Designing an antibody Fv against a DUF4351 domain-containing protein

The target is a DUF4351 domain-containing protein from a Polyangiaceae bacterium.

Target sequence: MNTQEIMDRFQREAELRGERRGELRGELRGELRGRRNTILHLLRRKFGELPPNIAARIQAANADMLEKLEDKLLFASSLDEVFAP

Starting Fv, numbered sequentially along each chain: VH: EVQLQESGPSLVKPSQTLSLTCSVTGDSITEYDWSWIRKFPGNKLEYMGYIRTDGSTYYHPSLKSRISITRDTSKNQYYLQLNSVTTEDTATYYCASFGMDVWGAGTTVTVSS VL: DIVLTQSPATLSVTPGDSVSLSCRASQSVLSSLHWYQQKSHESPRLLIKYATTLQSGIPSRFSGSGSGTDFTLSINSVETEDFGMYFCQQALSRPQTFGGGTKLEIK

Here is the predicted structure of the unmutated complex.
């Protein structure tokens, strides 16, 4: 399963679960944590052991940043390329 | 733990095609990007290219007309094919993960008449 | 292609000495510079990624510094198992390229 398929499945599952407002907020925080961990896993598979500052940036990434990282992951040849504007 | 092992001929004649196999154990090859690197006599290293998780490839421009990197996910193997070899292609060939934290043992290929 | 120039080509030392190996890039590679050790009859071993990040299992006597074009691998108190070849590699721009290597040998 490629990165996009993983992210698509996660997003669909989040939408189906998040029907109540308070529970939706909790589920969105959990989904962000899950997306961050998935991206870290994929980056480590591709690039090997990550610098601690890079791992920290991923763990603090918001939804917009995660989407950009997901879009770049497949074709990037360096971590600098992954984080480029 | 992921492990890599190269296999293929140790001697290839000029103008022929060099074909090498990298056998991967410990995880599925579809989860990683995979590289081929070679070391020439004299300790010069050259990055040859890589195959991505979706099967797409990147090749060093100097090799682009002669190189092919492919995979067989059912065998958990990926391959190097280098066409029209010359004695200048004599080297030790390594398969490695794209991050280059996991390497095969290397296989020495001599191109000679 | 980005050219990496390693110096010196050979470095002869006695165990216990501290040494520095140089890698200079023909243009900035930011911090996308990695260091490898290769001993006789072995595959390359990744020591340091992104100029300064020591890899798991690598002794703390190894350290890396630099950014841009000038990079250094330092070995504090060389041990007998440290002798061999050392290569730098840039991974900022395709094609990825390697330096010519420094041979660390016993004096």
């Amino acid at each position: 399963m490629n990165t996009q398929e993983i992210m698509d499945r996660f997003q669909r599952e989040a939408e189906l679960r998040g029907e109540r407002r308070g529970e939706l907020r909790g589920e969105l925080r959990g989904e962000l944590r899950g997306r961050r961990n998935t991206i870290l896993h994929l980056l480590r598979r591709k690039f090997g052991e990550l610098p601690p500052n890079i791992a920290a940036r991923i763990q603090a990434a918001n939804a917009d940043m995660l989407e950009k990282l997901e879009d770049k992951l497949l074709f990037a040849s360096s971590l600098d390329e992954v984080f480029a504007p | 733990e992921v492990q890599l092992q190269e296999s293929g001929p140790s001697l290839v004649k000029p103008s022929q095609t060099l074909s090498l196999t990298c056998s991967v154990t410990g995880d599925s090859i579809t989860e990683y990007d995979w590289s081929w690197i070679r070391k020439f006599p004299g300790n010069k290293l050259e990055y040859m290219g890589y195959i991505r998780t979706d099967g797409s490839t990147y090749y060093h421009p100097s090799l682009k007309s002669r190189i092919s990197i492919t995979r067989d996910t059912s065998k958990n193997q990926y391959y190097l094919q280098l066409n029209s070899v010359t004695t200048e292609d004599t080297a030790t060939y390594y398969c490695a993960s794209f991050g280059m934290d996991v390497w095969g043992a290397g296989t020495t290929v001599t191109v000679s008449s | 292609d980005i050219v990496l120039t390693q110096s010196p080509a050979t470095l002869s030392v006695t165990p216990g000495d501290s040494v520095s190996l140089s890698c200079r890039a023909s243009q900035s590679v930011l911090s996308s510079l990695h260091w490898y050790q290769q001993k006789s009859h072995e595959s390359p071993r990744l020591l340091i990624k992104y100029a300064t990040t020591l890899q798991s299992g690598i002794p703390s006597r190894f350290s890396g510094s630099g950014s841009g074009t000038d990079f250094t691998l330092s070995i504090n108190s060389v041990e007998t198992e440290d002798f061999g070849m050392y290569f730098c590699q840039q991974a900022l721009s395709r094609p990825q390229t390697f330096g010519g290597g420094t041979k660390l040998e016993i004096k």

All structures and outcomes here are computed predictions, untested by experiment.

1. Let's talk about three VL swaps: T to F at position 53, A to S at 91 and L to I at 92. Together they help predicted binding. VL T53 rested against target P51 alone, whereas the broad phenylalanine ring covers target E49 through P52, a plausible fit for this proline-rich stretch. VL S91 gains a backbone hydrogen bond with target S77, while VL I92 loosens the leucine's packing against target D80. The credit cannot be divided, and all three enter the incumbent, the best design so far.

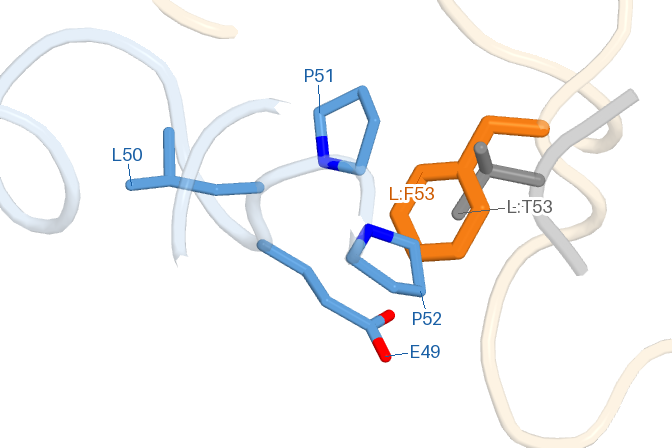
VL T53F beside target E49, L50, P51 and P52, with the old side chain gray, the new one orange and the target blue. These views use one predicted model apiece and draw its polar contacts as dashes; only those that persist from model to model count as bonds in the text.

2. Swapping T to I at VH position 53 and R to N at VL position 94 should make binding tighter. VH 53 only grazes target L74 either way. VL R94 hydrogen-bonded to the backbone of target F75, while the shorter asparagine just brushes target S77. These contacts do not explain the gain, but both swaps carry forward.

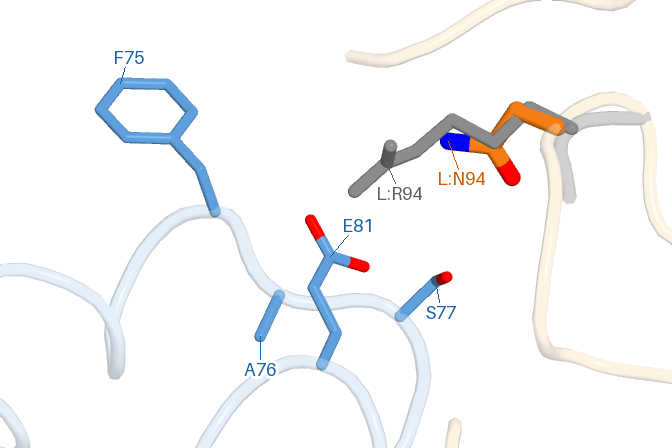
VL R94N near target F75, A76, S77 and E81.

3. This variant has two VH swaps, D to W at position 27 and F to D at 98. Predicted binding falls sharply, and no reliable pose emerges. VH D27 formed a salt bridge with target R45, which tryptophan cannot do. VH F98 lay against target K46, F47 and S77, where a small charged group would probably replace a ring poorly. The incumbent stays.

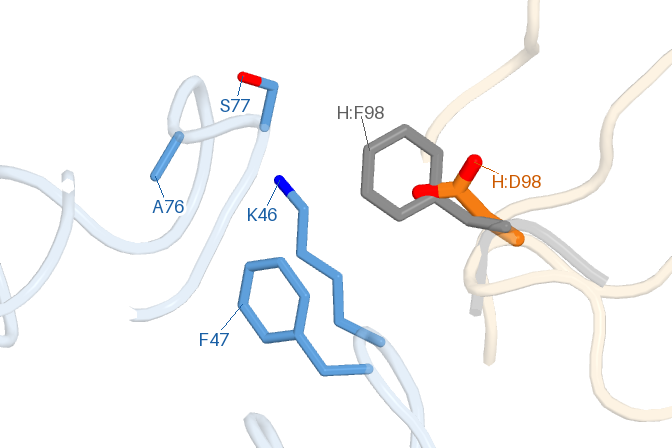
VH F98D with target K46, F47, A76 and S77.

4. Next come D to A at VH position 54, V to L at VL 29 and I to V at VL 92. The variant is predicted to bind far more weakly than the incumbent and cannot be placed with confidence. VH D54 packed against target L74, and both VL residues only skimmed the surface around target D80. Lost packing or a shifted loop could be responsible, but such modest contacts leave the size of the drop unexplained.

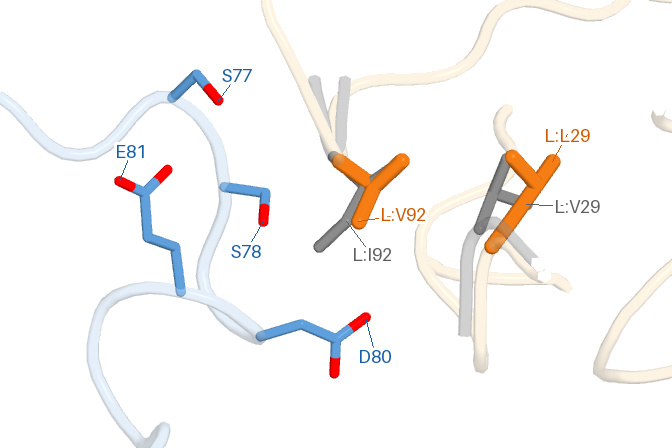
VL I92V and V29L near target S77, S78, D80 and E81.

5. Consider Y to T at VH position 32, with L to F at VL 30 and S to F at VL 31. They badly hurt predicted binding, leaving the pose uncertain. VH Y32 lay along target R45, which threonine would cover less well. VL L30 packed against target D80, and VL S31 hydrogen-bonded to it. Two rings may crowd that acid while removing a hydroxyl partner. None is kept.

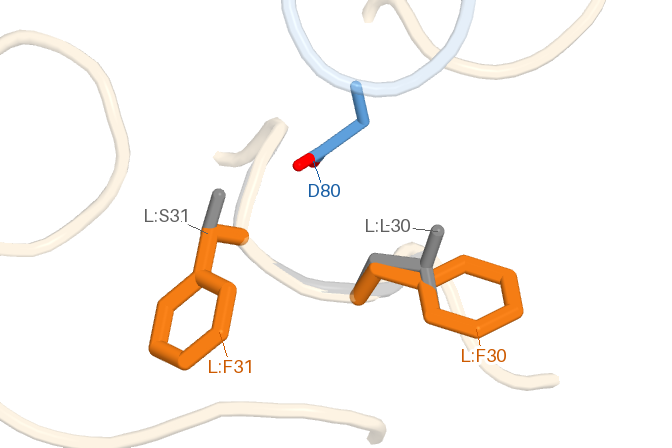
VL L30F and S31F beside target D80.

6. Swapping D to F at VH position 27 and Q to L at VL 96 should make binding much weaker. No dependable pose is found, and the incumbent stands. VL Q96 had only glancing contact with target S77, whereas VH D27 paired with target R45. Both aromatic replacements at VH 27 remove that salt bridge, which suggests the charge matters, though neither is tested alone.

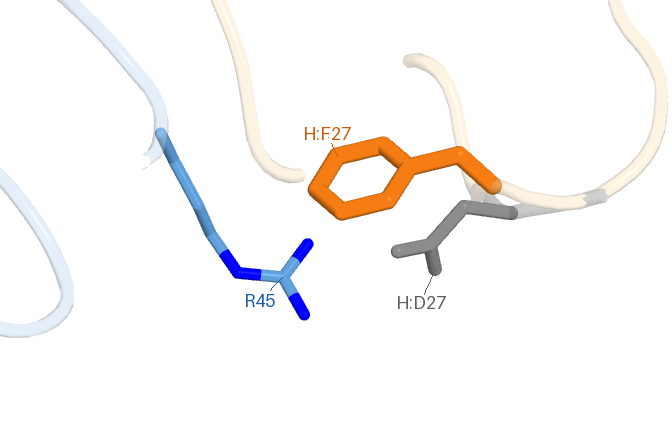
VH D27F beside target R45.

7. Here the swaps are both in VH: I to V at position 29 and M to G at 100. Predicted binding moves upward. Neither position touches the target steadily, before or after, so contacts offer no explanation. Smaller side chains might let the neighbouring binding loops settle differently, but that is conjecture. This variant becomes the incumbent.

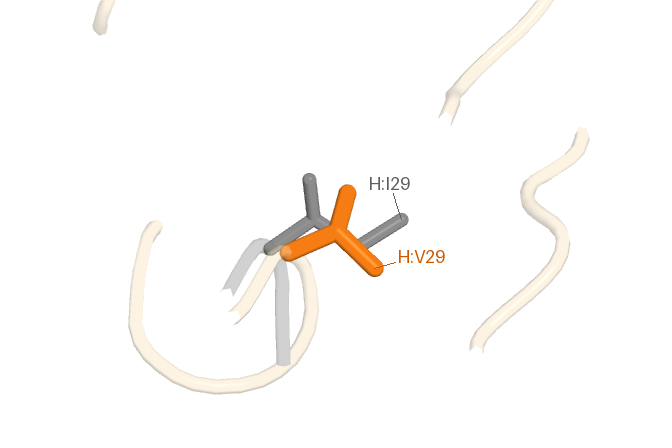
VH I29V, with no target residue close enough to be drawn.

8. Now two VL positions return to their starting residues, F to T at 53 and S to A at 91. The variant is expected to bind far less strongly than the incumbent, with no trustworthy pose. It gives up the ring covering target E49 through P52 and the serine whose backbone bonded with target S77. At least one evidently matters here, although the starting design had a pose without either. Both reversions are discarded.

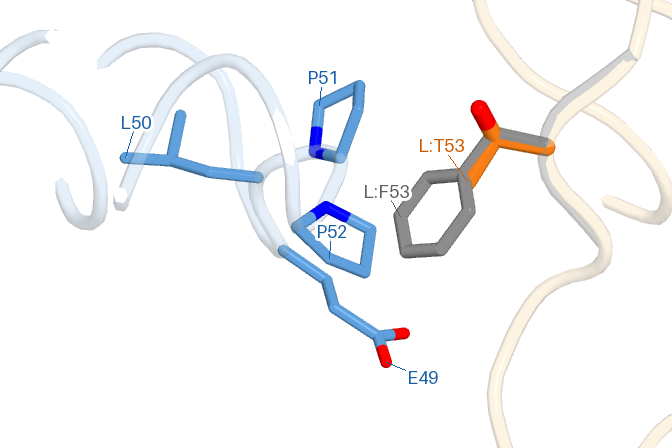
VL F53T with target E49, L50, P51 and P52.

9. Take Y to R at VH position 32 and F to Y at VL 53. The pair hurts predicted binding and is dropped. VH R32 still packs against target R45, though it brings like charges together, and nearby VH E31 trades its packing on that arginine for a backbone hydrogen bond. VL Y53 keeps target P51 and P52 but loses E49 and L50. Either repulsion or the smaller footprint could account for the decline.

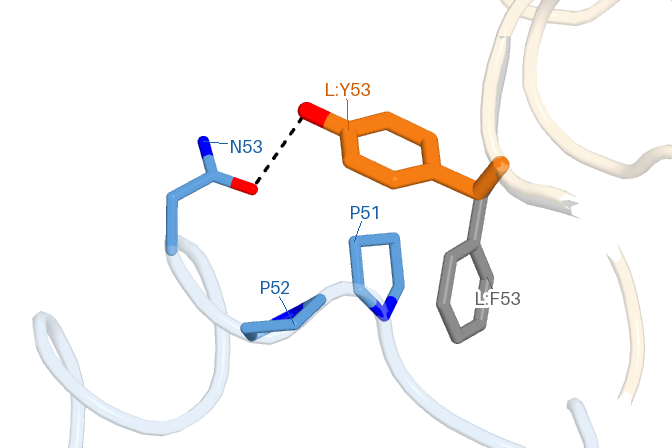
VL F53Y beside target P51, P52 and N53.

10. Swapping R to K at VH position 52 and D to E at VH 54 should weaken binding greatly. VH R52 packed against target L74 and F75, despite sitting near the like-charged target K46, and VH D54 also met target L74. Both charges are preserved, yet the pose becomes unreliable, so shape and length probably matter here. The incumbent is unchanged.

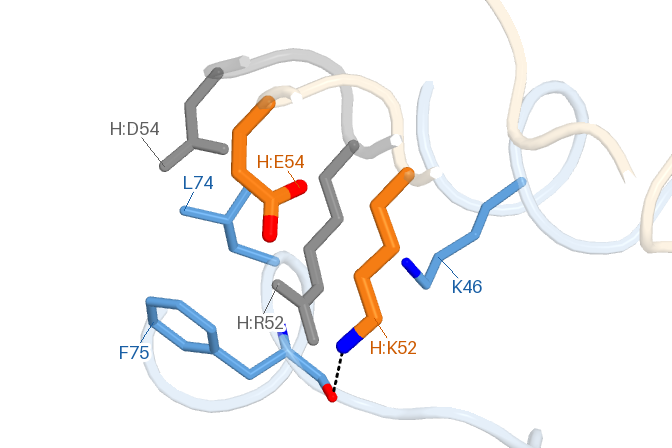
VH R52K and D54E with target K46, L74 and F75.

11. This variant combines Y to D at VH position 32 with K to Y at VL 49. Predicted binding drops steeply, without a convincing pose, and neither swap is kept. An acid near target R45 sounds attractive, but it sacrifices the packing of VH Y32. VL K49, a framework residue, hydrogen-bonded to the backbone of target F47, and a rigid tyrosine may be unable to reach the same spot.

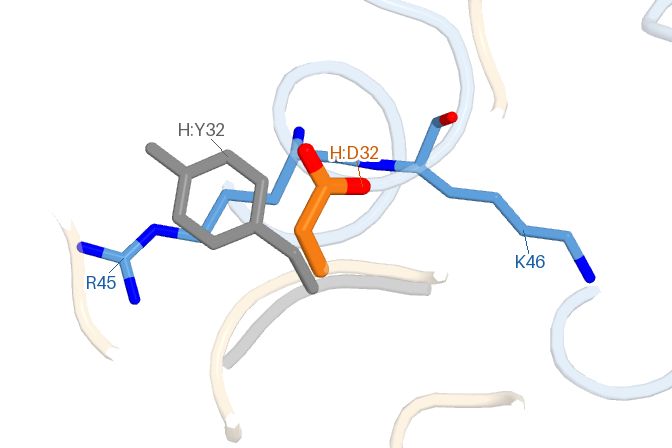
VH Y32D near target R45 and K46.

12. Two adjacent VH swaps follow, F to L at position 98 and G to T at 99. Modelled binding is far weaker than the incumbent's, and the placement is unresolved. Leucine stays hydrophobic but lacks the flat face that VH F98 offered target K46, F47 and S77. VH G99 made a backbone-to-backbone hydrogen bond with target K46, a close approach that a branched side chain could obstruct.

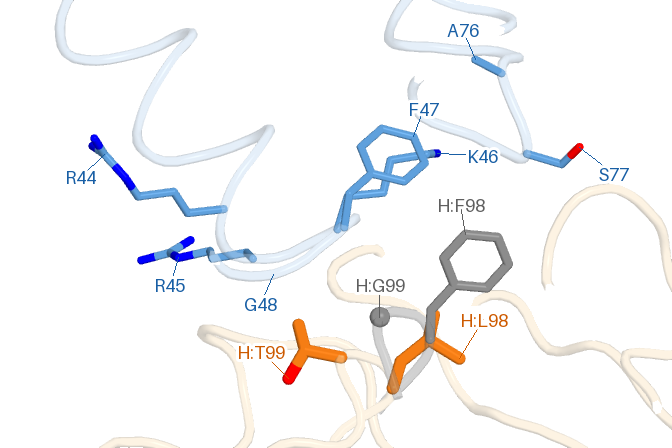
VH F98L and G99T beside target R44 through G48, A76 and S77.

13. Let's look at E to G at VH position 31 with F to T at VL 53. They severely hurt predicted binding and leave no credible pose, so the incumbent holds. Glycine removes both the packing and the salt bridge that VH E31 made with target R45. Threonine again removes the ring over target E49 through P52. Two large losses now share that reversion, which implicates it without isolating it.

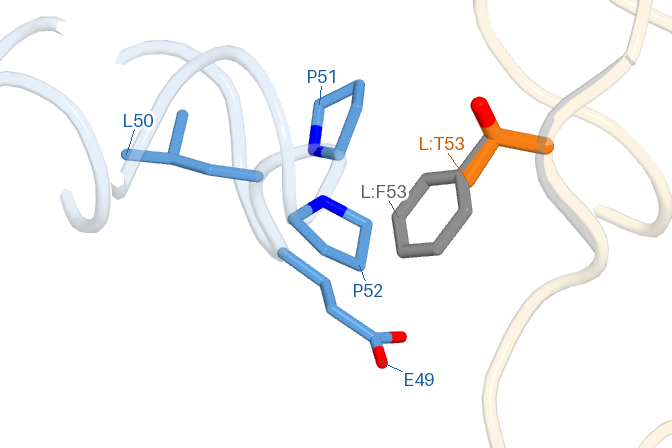
VL F53T next to target E49, L50, P51 and P52.

14. Swapping S to E at VH position 56 and L to F at VL 30 should make binding weaker. VH 56 loses its faint contact with target F75, while VL F30 packs against target D80 as leucine did. Elsewhere, VH I53 gains packing on target L74 and VH R52 no longer sits close to target K46. These shifts do not explain the loss, and the pair is dropped. The surviving pose does suggest that VL F30 alone did not cause the collapse in variant 5.

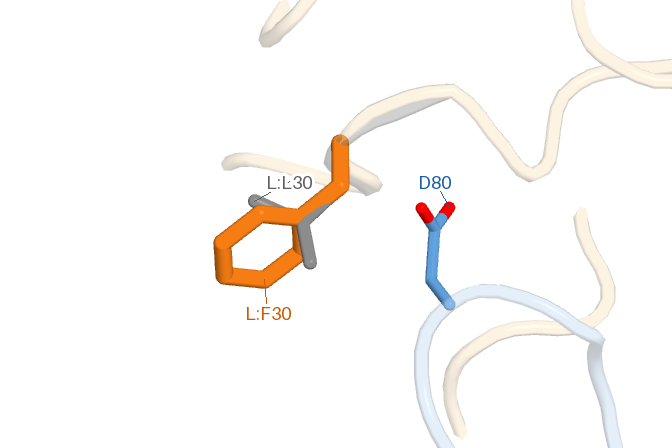
VL L30F beside target D80.

15. The swaps here are R to L at VH position 52 and S to H at VL 31. Predicted binding goes sharply downward, and the pose is in doubt. Leucine removes a like charge near target K46 but may not reach across target L74 and F75 as arginine did. Histidine can hydrogen-bond, yet may be too bulky to approach target D80 as VL S31 did. Neither carries forward.

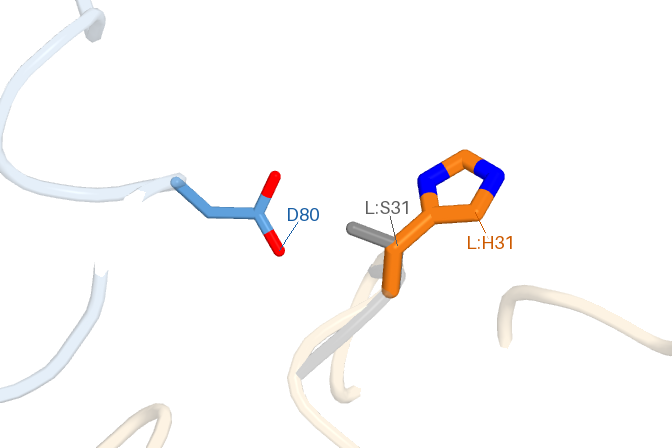
VL S31H beside target D80.

16. This variant makes two VL swaps, S to H at position 32 and N to D at 94. It is predicted to bind far more weakly than the incumbent and finds no secure pose. VL S32 hydrogen-bonded to target S78 and D80, in a space that probably suits a small residue. VL N94 only brushed target S77, but aspartate adds negative charge near an already acidic patch. Both are discarded.

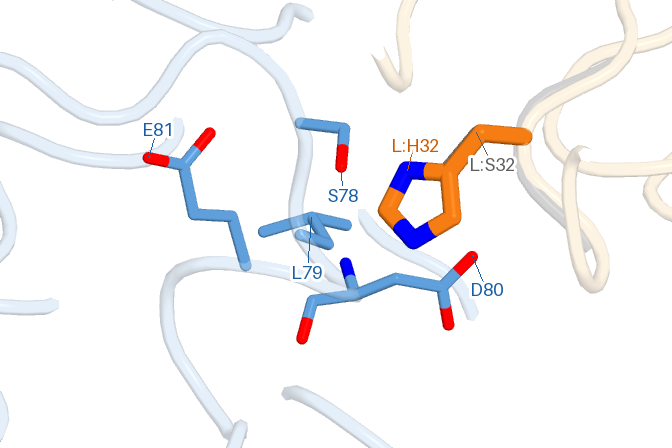
VL S32H with target S78, L79, D80 and E81.

The best design overall is variant 7, carrying VH V29, I53 and G100 and VL F53, S91, I92 and N94. It is predicted to bind far better than the start, with moderate confidence in its interface.

Final sequence: VH: EVQLQESGPSLVKPSQTLSLTCSVTGDSVTEYDWSWIRKFPGNKLEYMGYIRIDGSTYYHPSLKSRISITRDTSKNQYYLQLNSVTTEDTATYYCASFGGDVWGAGTTVTVSS VL: DIVLTQSPATLSVTPGDSVSLSCRASQSVLSSLHWYQQKSHESPRLLIKYATFLQSGIPSRFSGSGSGTDFTLSINSVETEDFGMYFCQQSISNPQTFGGGTKLEIK

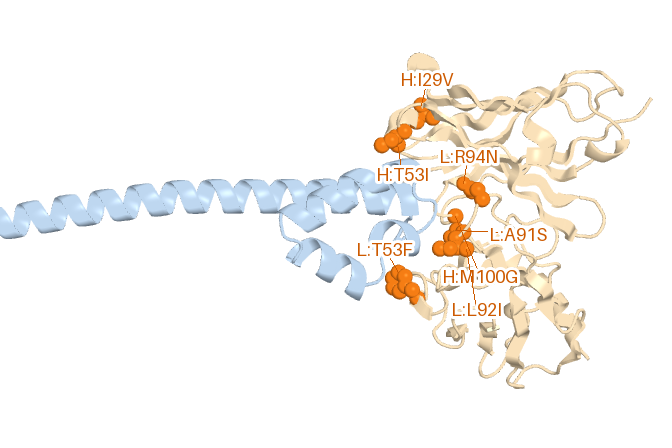
The whole final complex, with the target pale blue, the binder pale orange and side chains that differ from the start as orange spheres.

The predictions favor meeting target R45 and K46 with acids at VH 27, 31 and 33, supported by aromatic packing from VH Y32 and F98 and a close backbone approach at VH G99. They favor phenylalanine at VL 53 over the target's proline-rich stretch, with VL K49 and S56 hydrogen-bonding to target F47 and E49. Target L74 and F75 are served by VH R52 and D54. Along target S77 through D80, the preference is for small serines at VL 31, 32 and 91, beside packing from VL L30 and Y50.

The predictions argue against removing the acids facing target R45, shrinking the contacting rings, or crowding VH 99 and VL 31 and 32. Even charge-preserving swaps at VH 52 and 54 fare poorly together. Because every variant changes several residues, each preference for a single position remains an inference.